# Designing a minibinder against a Winogradskyella TPM domain

A tyrosine on one of the target's helices is the landmark of this site, flanked by an aspartate and a glutamate, with hydrophobic side chains farther along. The target is a TPM domain-containing protein from Winogradskyella, and the binder has 73 residues, forming a leading loop and three helices. All structures and binding effects described here come from prediction rather than measurement.

Target sequence: MRLKFFFQLTMVCILFLNCKETKTDIETVPSYIPLNPSQERVVDLANLFSNAESDSLAYKIIGYEKRTTNQIAILTIDSLPPNTTIQHFGTEVGENWGVGTKEKDNGLLITISNHDRKIAISTGIGTEQTISDYECKVIIDSIMIPPFRTNNYYKGVDKALDSIMLLWD

Starting binder: MWESERDKDSEDYFAYLKKMFPGIDPREIEELLELYEKVISEDLSDEEKEEYVKKFFSLLKKLRKKRRKEKKQ

The predicted pose of the binder on its target:
Amino acid sequence: MRLKFFFQLTMVCILFLNCKETKTDIETVPSYIPLNPSQERVVDLANLFSNAESDSLAYKIIGYEKRTTNQIAILTIDSLPPNTTIQHFGTEVGENWGVGTKEKDNGLLITISNHDRKIAISTGIGTEQTISDYECKVIIDSIMIPPFRTNNYYKGVDKALDSIMLLWD
Amino acid sequence: MWESERDKDSEDYFAYLKKMFPGIDPREIEELLELYEKVISEDLSDEEKEEYVKKFFSLLKKLRKKRRKEKKQ
Repeated sequence: MRLKFFFQLTMVCILFLNCKETKTDIETVPSYIPLNPSQERVVDLANLFSNAESDSLAYKIIGYEKRTTNQIAILTIDSLPPNTTIQHFGTEVGENWGVGTKEKDNGLLITISNHDRKIAISTGIGTEQTISDYECKVIIDSIMIPPFRTNNYYKGVDKALDSIMLLWD
Repeated sequence: MWESERDKDSEDYFAYLKKMFPGIDPREIEELLELYEKVISEDLSDEEKEEYVKKFFSLLKKLRKKRRKEKKQ
């Protein structure tokens, strides 16, 4: 009799372990792409922003989206996956998250890798209303990087958003 | 060192600008290109670039505004 109870307890433990494994759906998305199931506008995996700073950035992005339909997201990560560039990675993330609409291709993603010290801006394919790659380079090099050198990540991103929203209108 | 991974030279930008601003005076496009060369330069410090960056965005806004007016006609 007591041996049957022991086997029952073992079987129950195995079932609980299997349930835990099914709660992680990383397998449905390439493992190197961060999950964004709630479609958050600011996904700060590198912890570059305080909660108040993240909320401020998201509020600005959502307000712009309501006025224009243009969709902006921000991703921060500690390090890039192997064998990619931040530009290629940012494009893949933007596509997998569905930033922008198919009809307008009006998405923009800012990607920041803290340890690699790399920044990319990824845009939907070319309308004249989309910020060009040349203007993206100026925004990164001349607006974002200067405050980033003194760990002012919020200032750099906040000012970059101002310039993006002004040019994109 | 922080960086973008984009290597965007001035000749490519000039061709792009002519395509995007076909009704704009070429001298204003050339002025924007000169500012672009300053702001992407690796030879200038952030402080040396600051005024060029302001002028670059100011002129770009001006040209985009002119383009909108031309499209409404």

Residues numbered up to 73 below are the binder's, and higher numbers are the target's. The binder's loop runs past target strand residues Arg117 to Ile119, while its helices surround the landmark, Tyr134, and nearby Val138. Each variant is built on and compared with the incumbent, the best design so far. Replacements come in groups, so single-residue explanations are inferences.

## Phenylalanine in place of Tyr13, arginine in place of Tyr16, proline in place of Asp46

With these replacements, predicted binding is weaker than for the incumbent. In the first helix, Phe13 lacks the hydroxyl that bonded to target Glu135, and Arg16 trades contact with Ser132 for a hydrogen bond to the Glu128 backbone. In the third, Pro46 cannot keep the salt bridge to Arg149. The new bonds apparently fail to cover the losses.

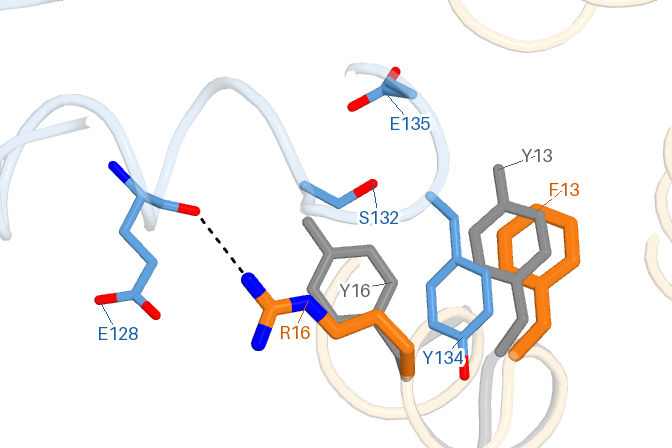
Arginine in place of Tyr16 and phenylalanine in place of Tyr13 near Glu128, Tyr134 and Glu135, with old side chains gray, new ones orange and target residues blue. Only one of the repeated predictions is pictured each time, with dashes for its possible hydrogen bonds; the text goes by what most predictions agree on, which may be fewer bonds.

## Phenylalanine in place of Tyr13, isoleucine in place of Tyr16, lysine in place of Met20

The predicted outcome against the incumbent is a wash. Ile16 preserves the contacts with target Ser132 and Tyr134. Lys20 reaches Glu135 and the Thr130 backbone, where methionine had no lasting contact, perhaps offsetting the lost Tyr13 hydrogen bond. The starting design stays.

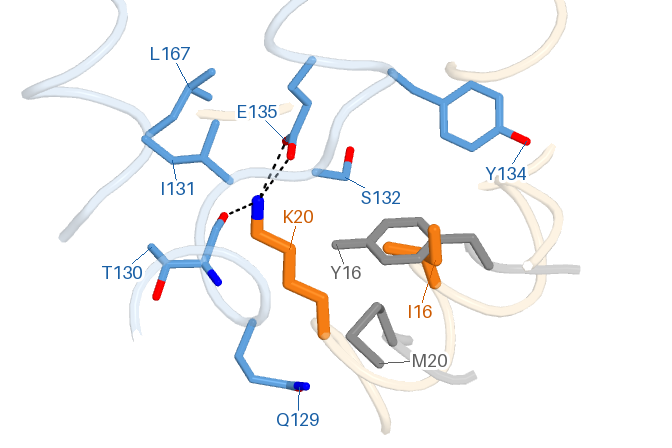
Isoleucine in place of Tyr16 and lysine in place of Met20 beside target Thr130, Ser132, Tyr134 and Glu135.

## Phenylalanine in place of Asp12, isoleucine in place of Tyr16, tyrosine in place of Phe57

This variant is predicted to bind far more loosely than the incumbent. No reliable pose emerges, so there are no new contacts to read. Ile16 was tolerated before, which shifts suspicion to extra bulk beside target Tyr134 at position 12, or a hydroxyl at 57 among Val138, Ile139 and Ile143.

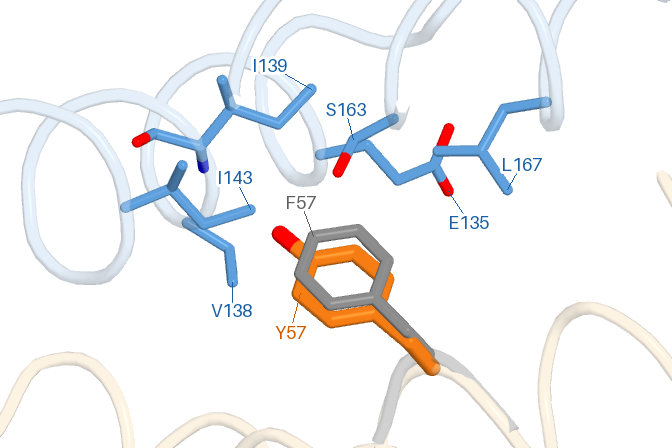
Tyrosine in place of Phe57, overlaid on the earlier pose, among target Val138, Ile139, Ile143 and Leu167.

## Valine in place of Tyr13, tyrosine in place of Lys61, arginine in place of Lys71

In the model, this set destabilizes the complex. Val13 still touches target Tyr134 but cannot hydrogen-bond to Glu135, and Arg71 loses the salt bridge to Glu128. Tyr61 merely inherits lysine's contact with Leu166, so polar links seem to go with little in return.

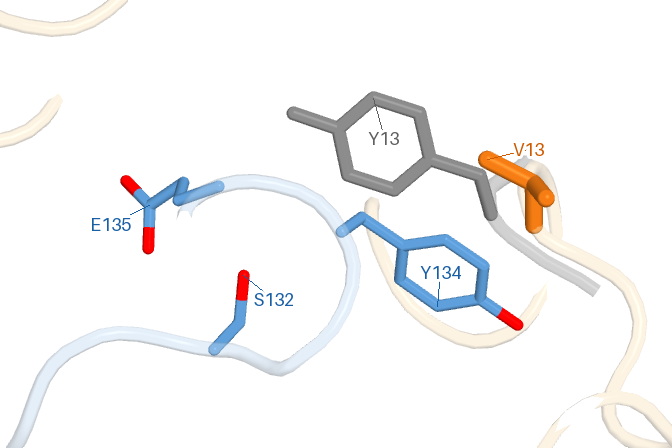
Valine in place of Tyr13 near target Ser132, Tyr134 and Glu135.

## Asparagine in place of Arg6, isoleucine in place of Asp12, arginine in place of Lys71

The calculation suggests poorer binding. Arg6, in the loop, lay against target Gln87 and paired with Asp133, whereas short, neutral asparagine only grazes Lys137. Ile12 largely lets go of Tyr134, and Arg71 finds no stable partner. Any of these losses could contribute.

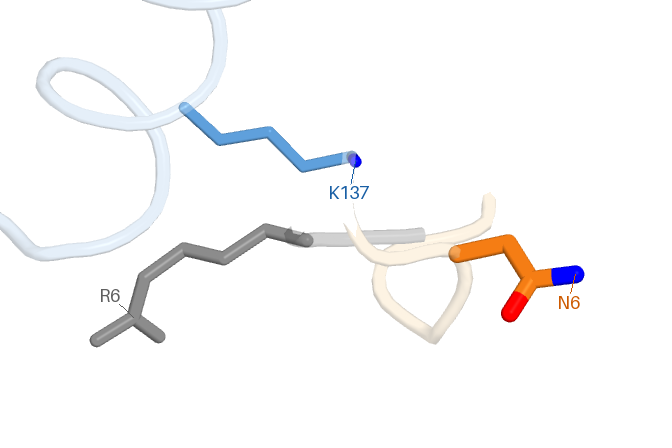
Asparagine in place of Arg6 near target Lys137, with the old binder overlaid on the new pose.

## Phenylalanine in place of Tyr16, lysine in place of Met20, tyrosine in place of Phe57

With this trio, modelled binding is weaker than for the incumbent. Lys20 again pairs with target Glu135, but Phe16 shifts from Tyr134 toward Gln129 and Thr130. Tyr57 loses Ile139, and neighboring Leu60 loses Glu135. A hydroxyl may sit badly in this mostly hydrophobic patch, which would fit both variants containing Tyr57.

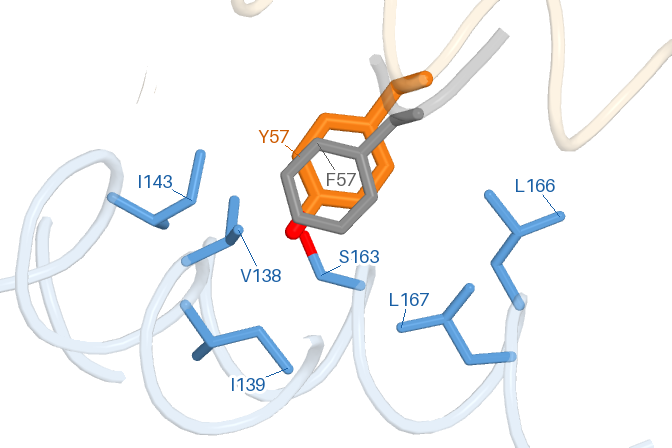
Tyrosine in place of Phe57 against target Val138, Ile139, Ile143 and Leu167.

## Phenylalanine in place of Tyr36, methionine in place of Lys49, lysine in place of Arg64

The computed outcome against the incumbent is a gain, and all three replacements carry forward. Phe36, in the second helix, keeps target Tyr134 and Val138 without needing a hydroxyl. In the third helix, Met49 meets Ser142 where lysine had no regular partner. Lys64 retains arginine's bonds to Glu135 and the Leu167 backbone and adds one to the Thr130 backbone, as suits an amine among oxygen acceptors.

The Tyr13 hydrogen bond and Asp46 salt bridge disappear here too, so neither looks essential.

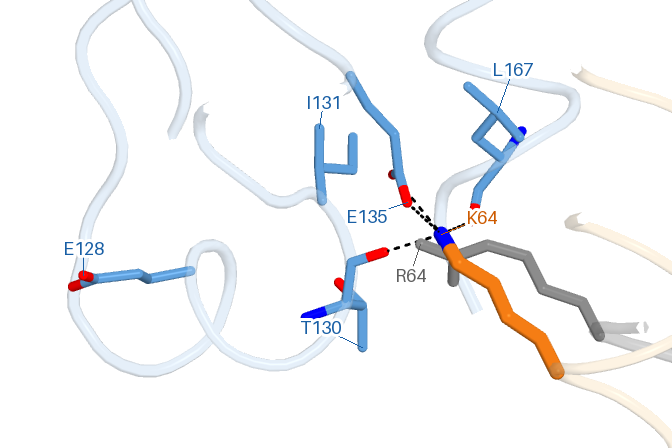
Lysine in place of Arg64 among target Thr130, Glu135 and Leu167.

## Leucine in place of Glu5, threonine in place of Asp9, alanine in place of Leu60

This variant is predicted to be on par with the incumbent, which stays. Leu5 gives up glutamate's salt bridge to target Lys118 and settles against Lys137 and Ile140, possibly a compensating fit. Thr9 remains peripheral, and little Ala60 hardly reaches Glu135.

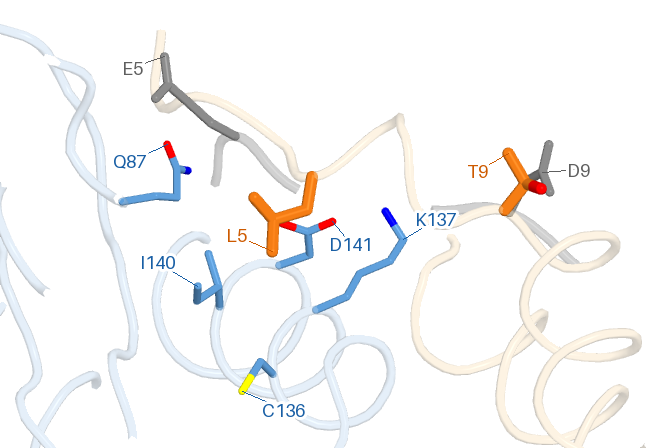
Leucine in place of Glu5 and threonine in place of Asp9 near target Lys137, Ile140 and Asp141, with the old binder overlaid on the new pose.

## Tyrosine in place of Met20, leucine in place of Phe36, methionine in place of Lys64

These replacements greatly destabilize the predicted complex, leaving no trustworthy pose. Methionine cannot reproduce Lys64's bonds to target Glu135 and the nearby backbone, and Leu36 removes a ring from beside Tyr134. Both are plausible causes, though the bulkier Tyr20 cannot be cleared.

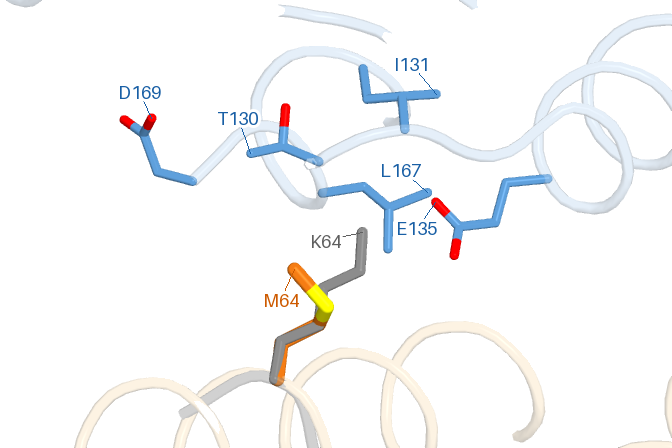
Methionine in place of Lys64, overlaid on the earlier pose, near target Thr130, Glu135 and Leu167.

## Lysine in place of Glu5, proline in place of Arg6, lysine in place of Phe57

Modelling suggests much poorer binding, in a different pose. Lys5 reverses the charge that paired with target Lys118, and Pro6 keeps none of arginine's contacts. Lys57 leaves Val138 and Ile139 for a salt bridge with Glu135, probably because a charge is costly to bury there.

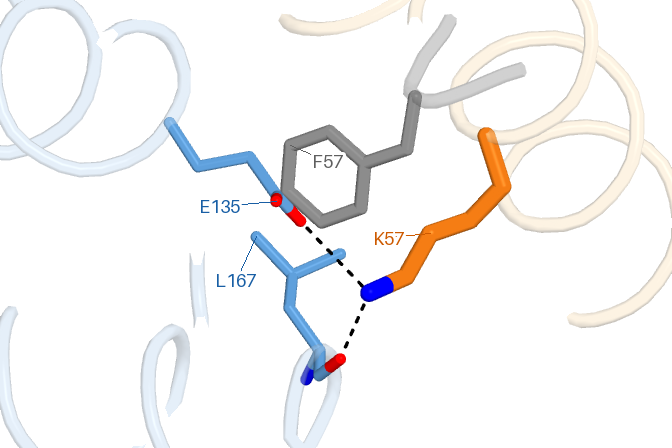
Lysine in place of Phe57 near target Glu135 and Leu167, with the old binder overlaid on the new pose.

## Glutamine in place of Glu5, histidine in place of Arg6, leucine in place of Tyr16

With these in place, predicted binding is far weaker than for the incumbent, and the pose is unresolved. Glutamine lacks the charge for target Lys118, while histidine is shorter than arginine and mostly neutral, a poor partner for Asp133. Losing both loop charges may be responsible, though Leu16's share is unknown.

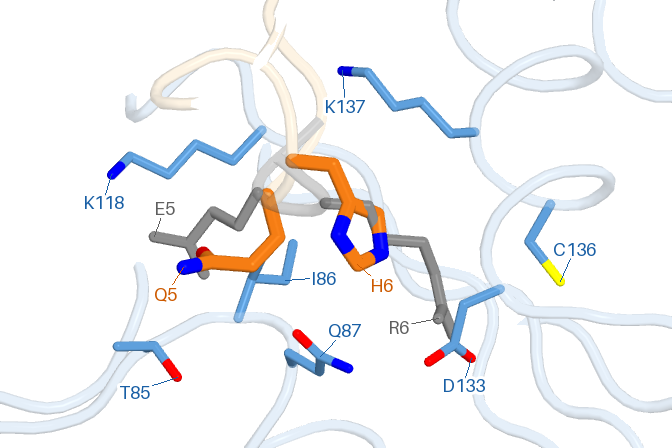
Glutamine in place of Glu5 and histidine in place of Arg6 near target Gln87, Lys118 and Asp133.

## Lysine in place of Glu3, serine in place of Asp9, serine in place of Ile40

Against the incumbent, the modelled result is a wash, so nothing carries forward. Lys3 loses the salt bridge to target Lys118 and the backbone pairing with Ile119, but still pairs with the Arg117 backbone. Ser9 stays marginal. Ser40 releases Lys137, which Phe36 picks up, perhaps softening the loss.

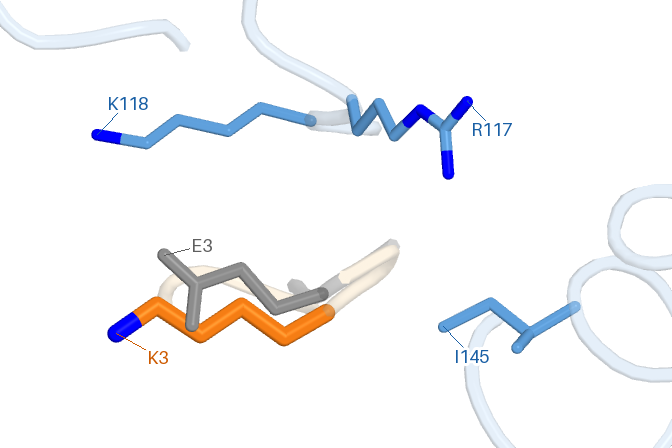
Lysine in place of Glu3 beside target Arg117, Lys118 and Ile145.

## Lysine in place of Arg6, leucine in place of Ile40, glutamine in place of Leu60

This binder is expected to be far looser than the incumbent, with no dependable pose. Lysine keeps the charge but lacks the branched guanidinium with which Arg6 could link target Asp133, Gln87 and the Ile121 backbone. That is a reasonable suspect, although Gln60 adds polarity beside Glu135 and Leu40 changes shape beside Lys137.

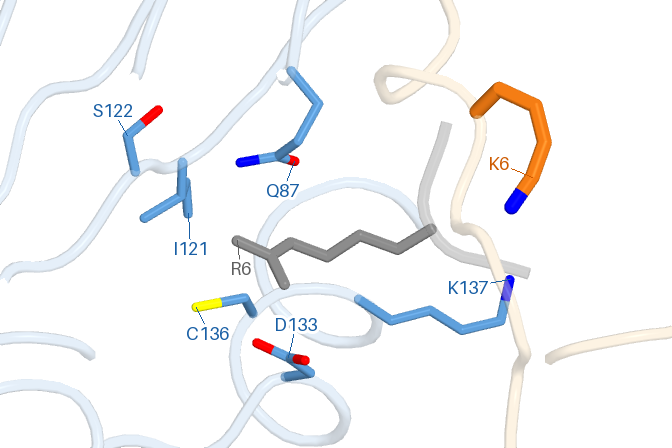
Lysine in place of Arg6, overlaid on the earlier pose, near target Gln87, Ile121 and Asp133.

## Valine in place of Lys8, phenylalanine in place of Tyr16, leucine in place of Ile40

This set stabilizes the predicted complex and becomes the incumbent. Val8 gives up the salt bridge to target Asp133 but stays against Tyr134 and Lys137, likely suiting the ring and lysine's hydrocarbon stem. Phe16 holds Ser132 and Tyr134, while Leu40 extends its reach from Lys137 to Val138 and Asp141. Phe16 and Leu40 each appeared in a losing variant, so accompanying replacements evidently matter.

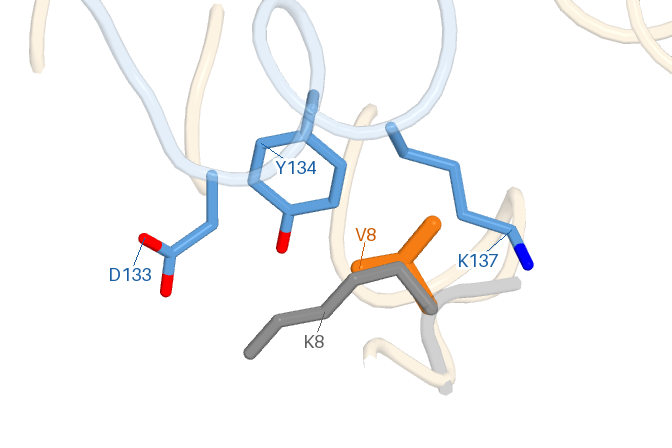
Valine in place of Lys8 beside target Asp133, Tyr134 and Lys137.

## Leucine in place of Glu5, glycine in place of Pro22, alanine in place of Val39

The prediction points to much poorer binding. Leu5 now touches only target Gln87, forfeiting the Lys118 salt bridge and the hydrogen bonds to the Ile86 and Gln87 backbone. Ala39 no longer reaches Val138. Gly22, like proline, has no persistent target contact, but may loosen the binder's own loop.

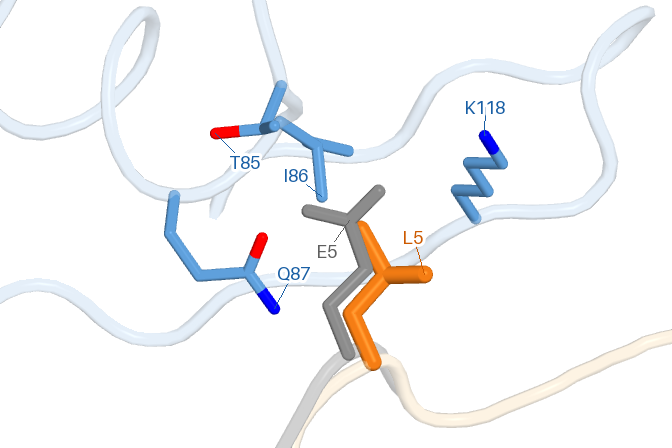
Leucine in place of Glu5 near target Ile86, Gln87 and Lys118.

## Leucine in place of Glu5, alanine in place of Val53, alanine in place of Ser58

With these replacements, computed binding is weaker than for the incumbent. Leu5 again rests on target Gln87, without the Lys137 and Ile140 contacts it found when tolerated. Ala53 only brushes Ile143, which valine covered, and position 58 stays off the interface. Lost loop bonds and thinner packing probably both contribute.

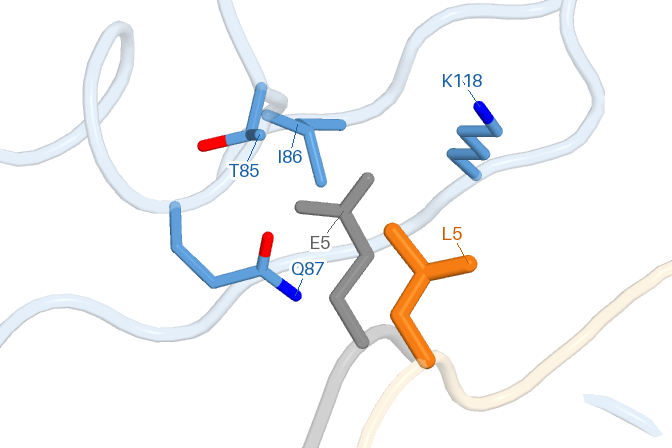
Leucine in place of Glu5 beside target Thr85, Ile86, Gln87 and Lys118.

## The resulting design

The best design carries Val8, Phe16, Phe36, Leu40, Met49 and Lys64. It is predicted to bind far better than the start, with a confidently modelled interface.

Final sequence: MWESERDVDSEDYFAFLKKMFPGIDPREIEELLELFEKVLSEDLSDEEMEEYVKKFFSLLKKLKKKRRKEKKQ

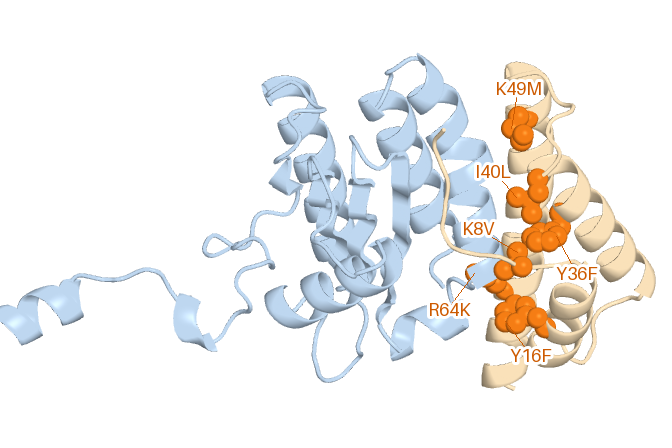
The whole final complex, with the target pale blue, the binder pale orange and side chains that differ from the start as orange spheres.

## What this target wants

The predictions favor a loop with both hydrophobic and charged anchors. Binder Trp2, never replaced, nestles among target Ile112, Ile119, Ile145, Phe148 and Tyr153. Arginine at 6 pairs with Asp133, and every variant replacing it loses ground. Glutamate at 5, facing Lys118, is the safer choice, although leucine is tolerated in one setting.

On the helical surface, they favor largely nonpolar cover: Val8, Phe16 and Phe36 around target Tyr134, Val39 and Leu40 against Val138, Met49 at Ser142, Val53 at Ile143, and Phe57 among Val138, Ile139 and Leu167. Lysine at 64 supplies the positive charge for Glu135 and bonds to the nearby backbone. Positions 3 and 9 look more forgiving.

The same predictions argue against a hydroxyl or charge at 57, a neutral side chain at 64, and trimming 39 or 53 to alanine, though none of these changes is tested alone.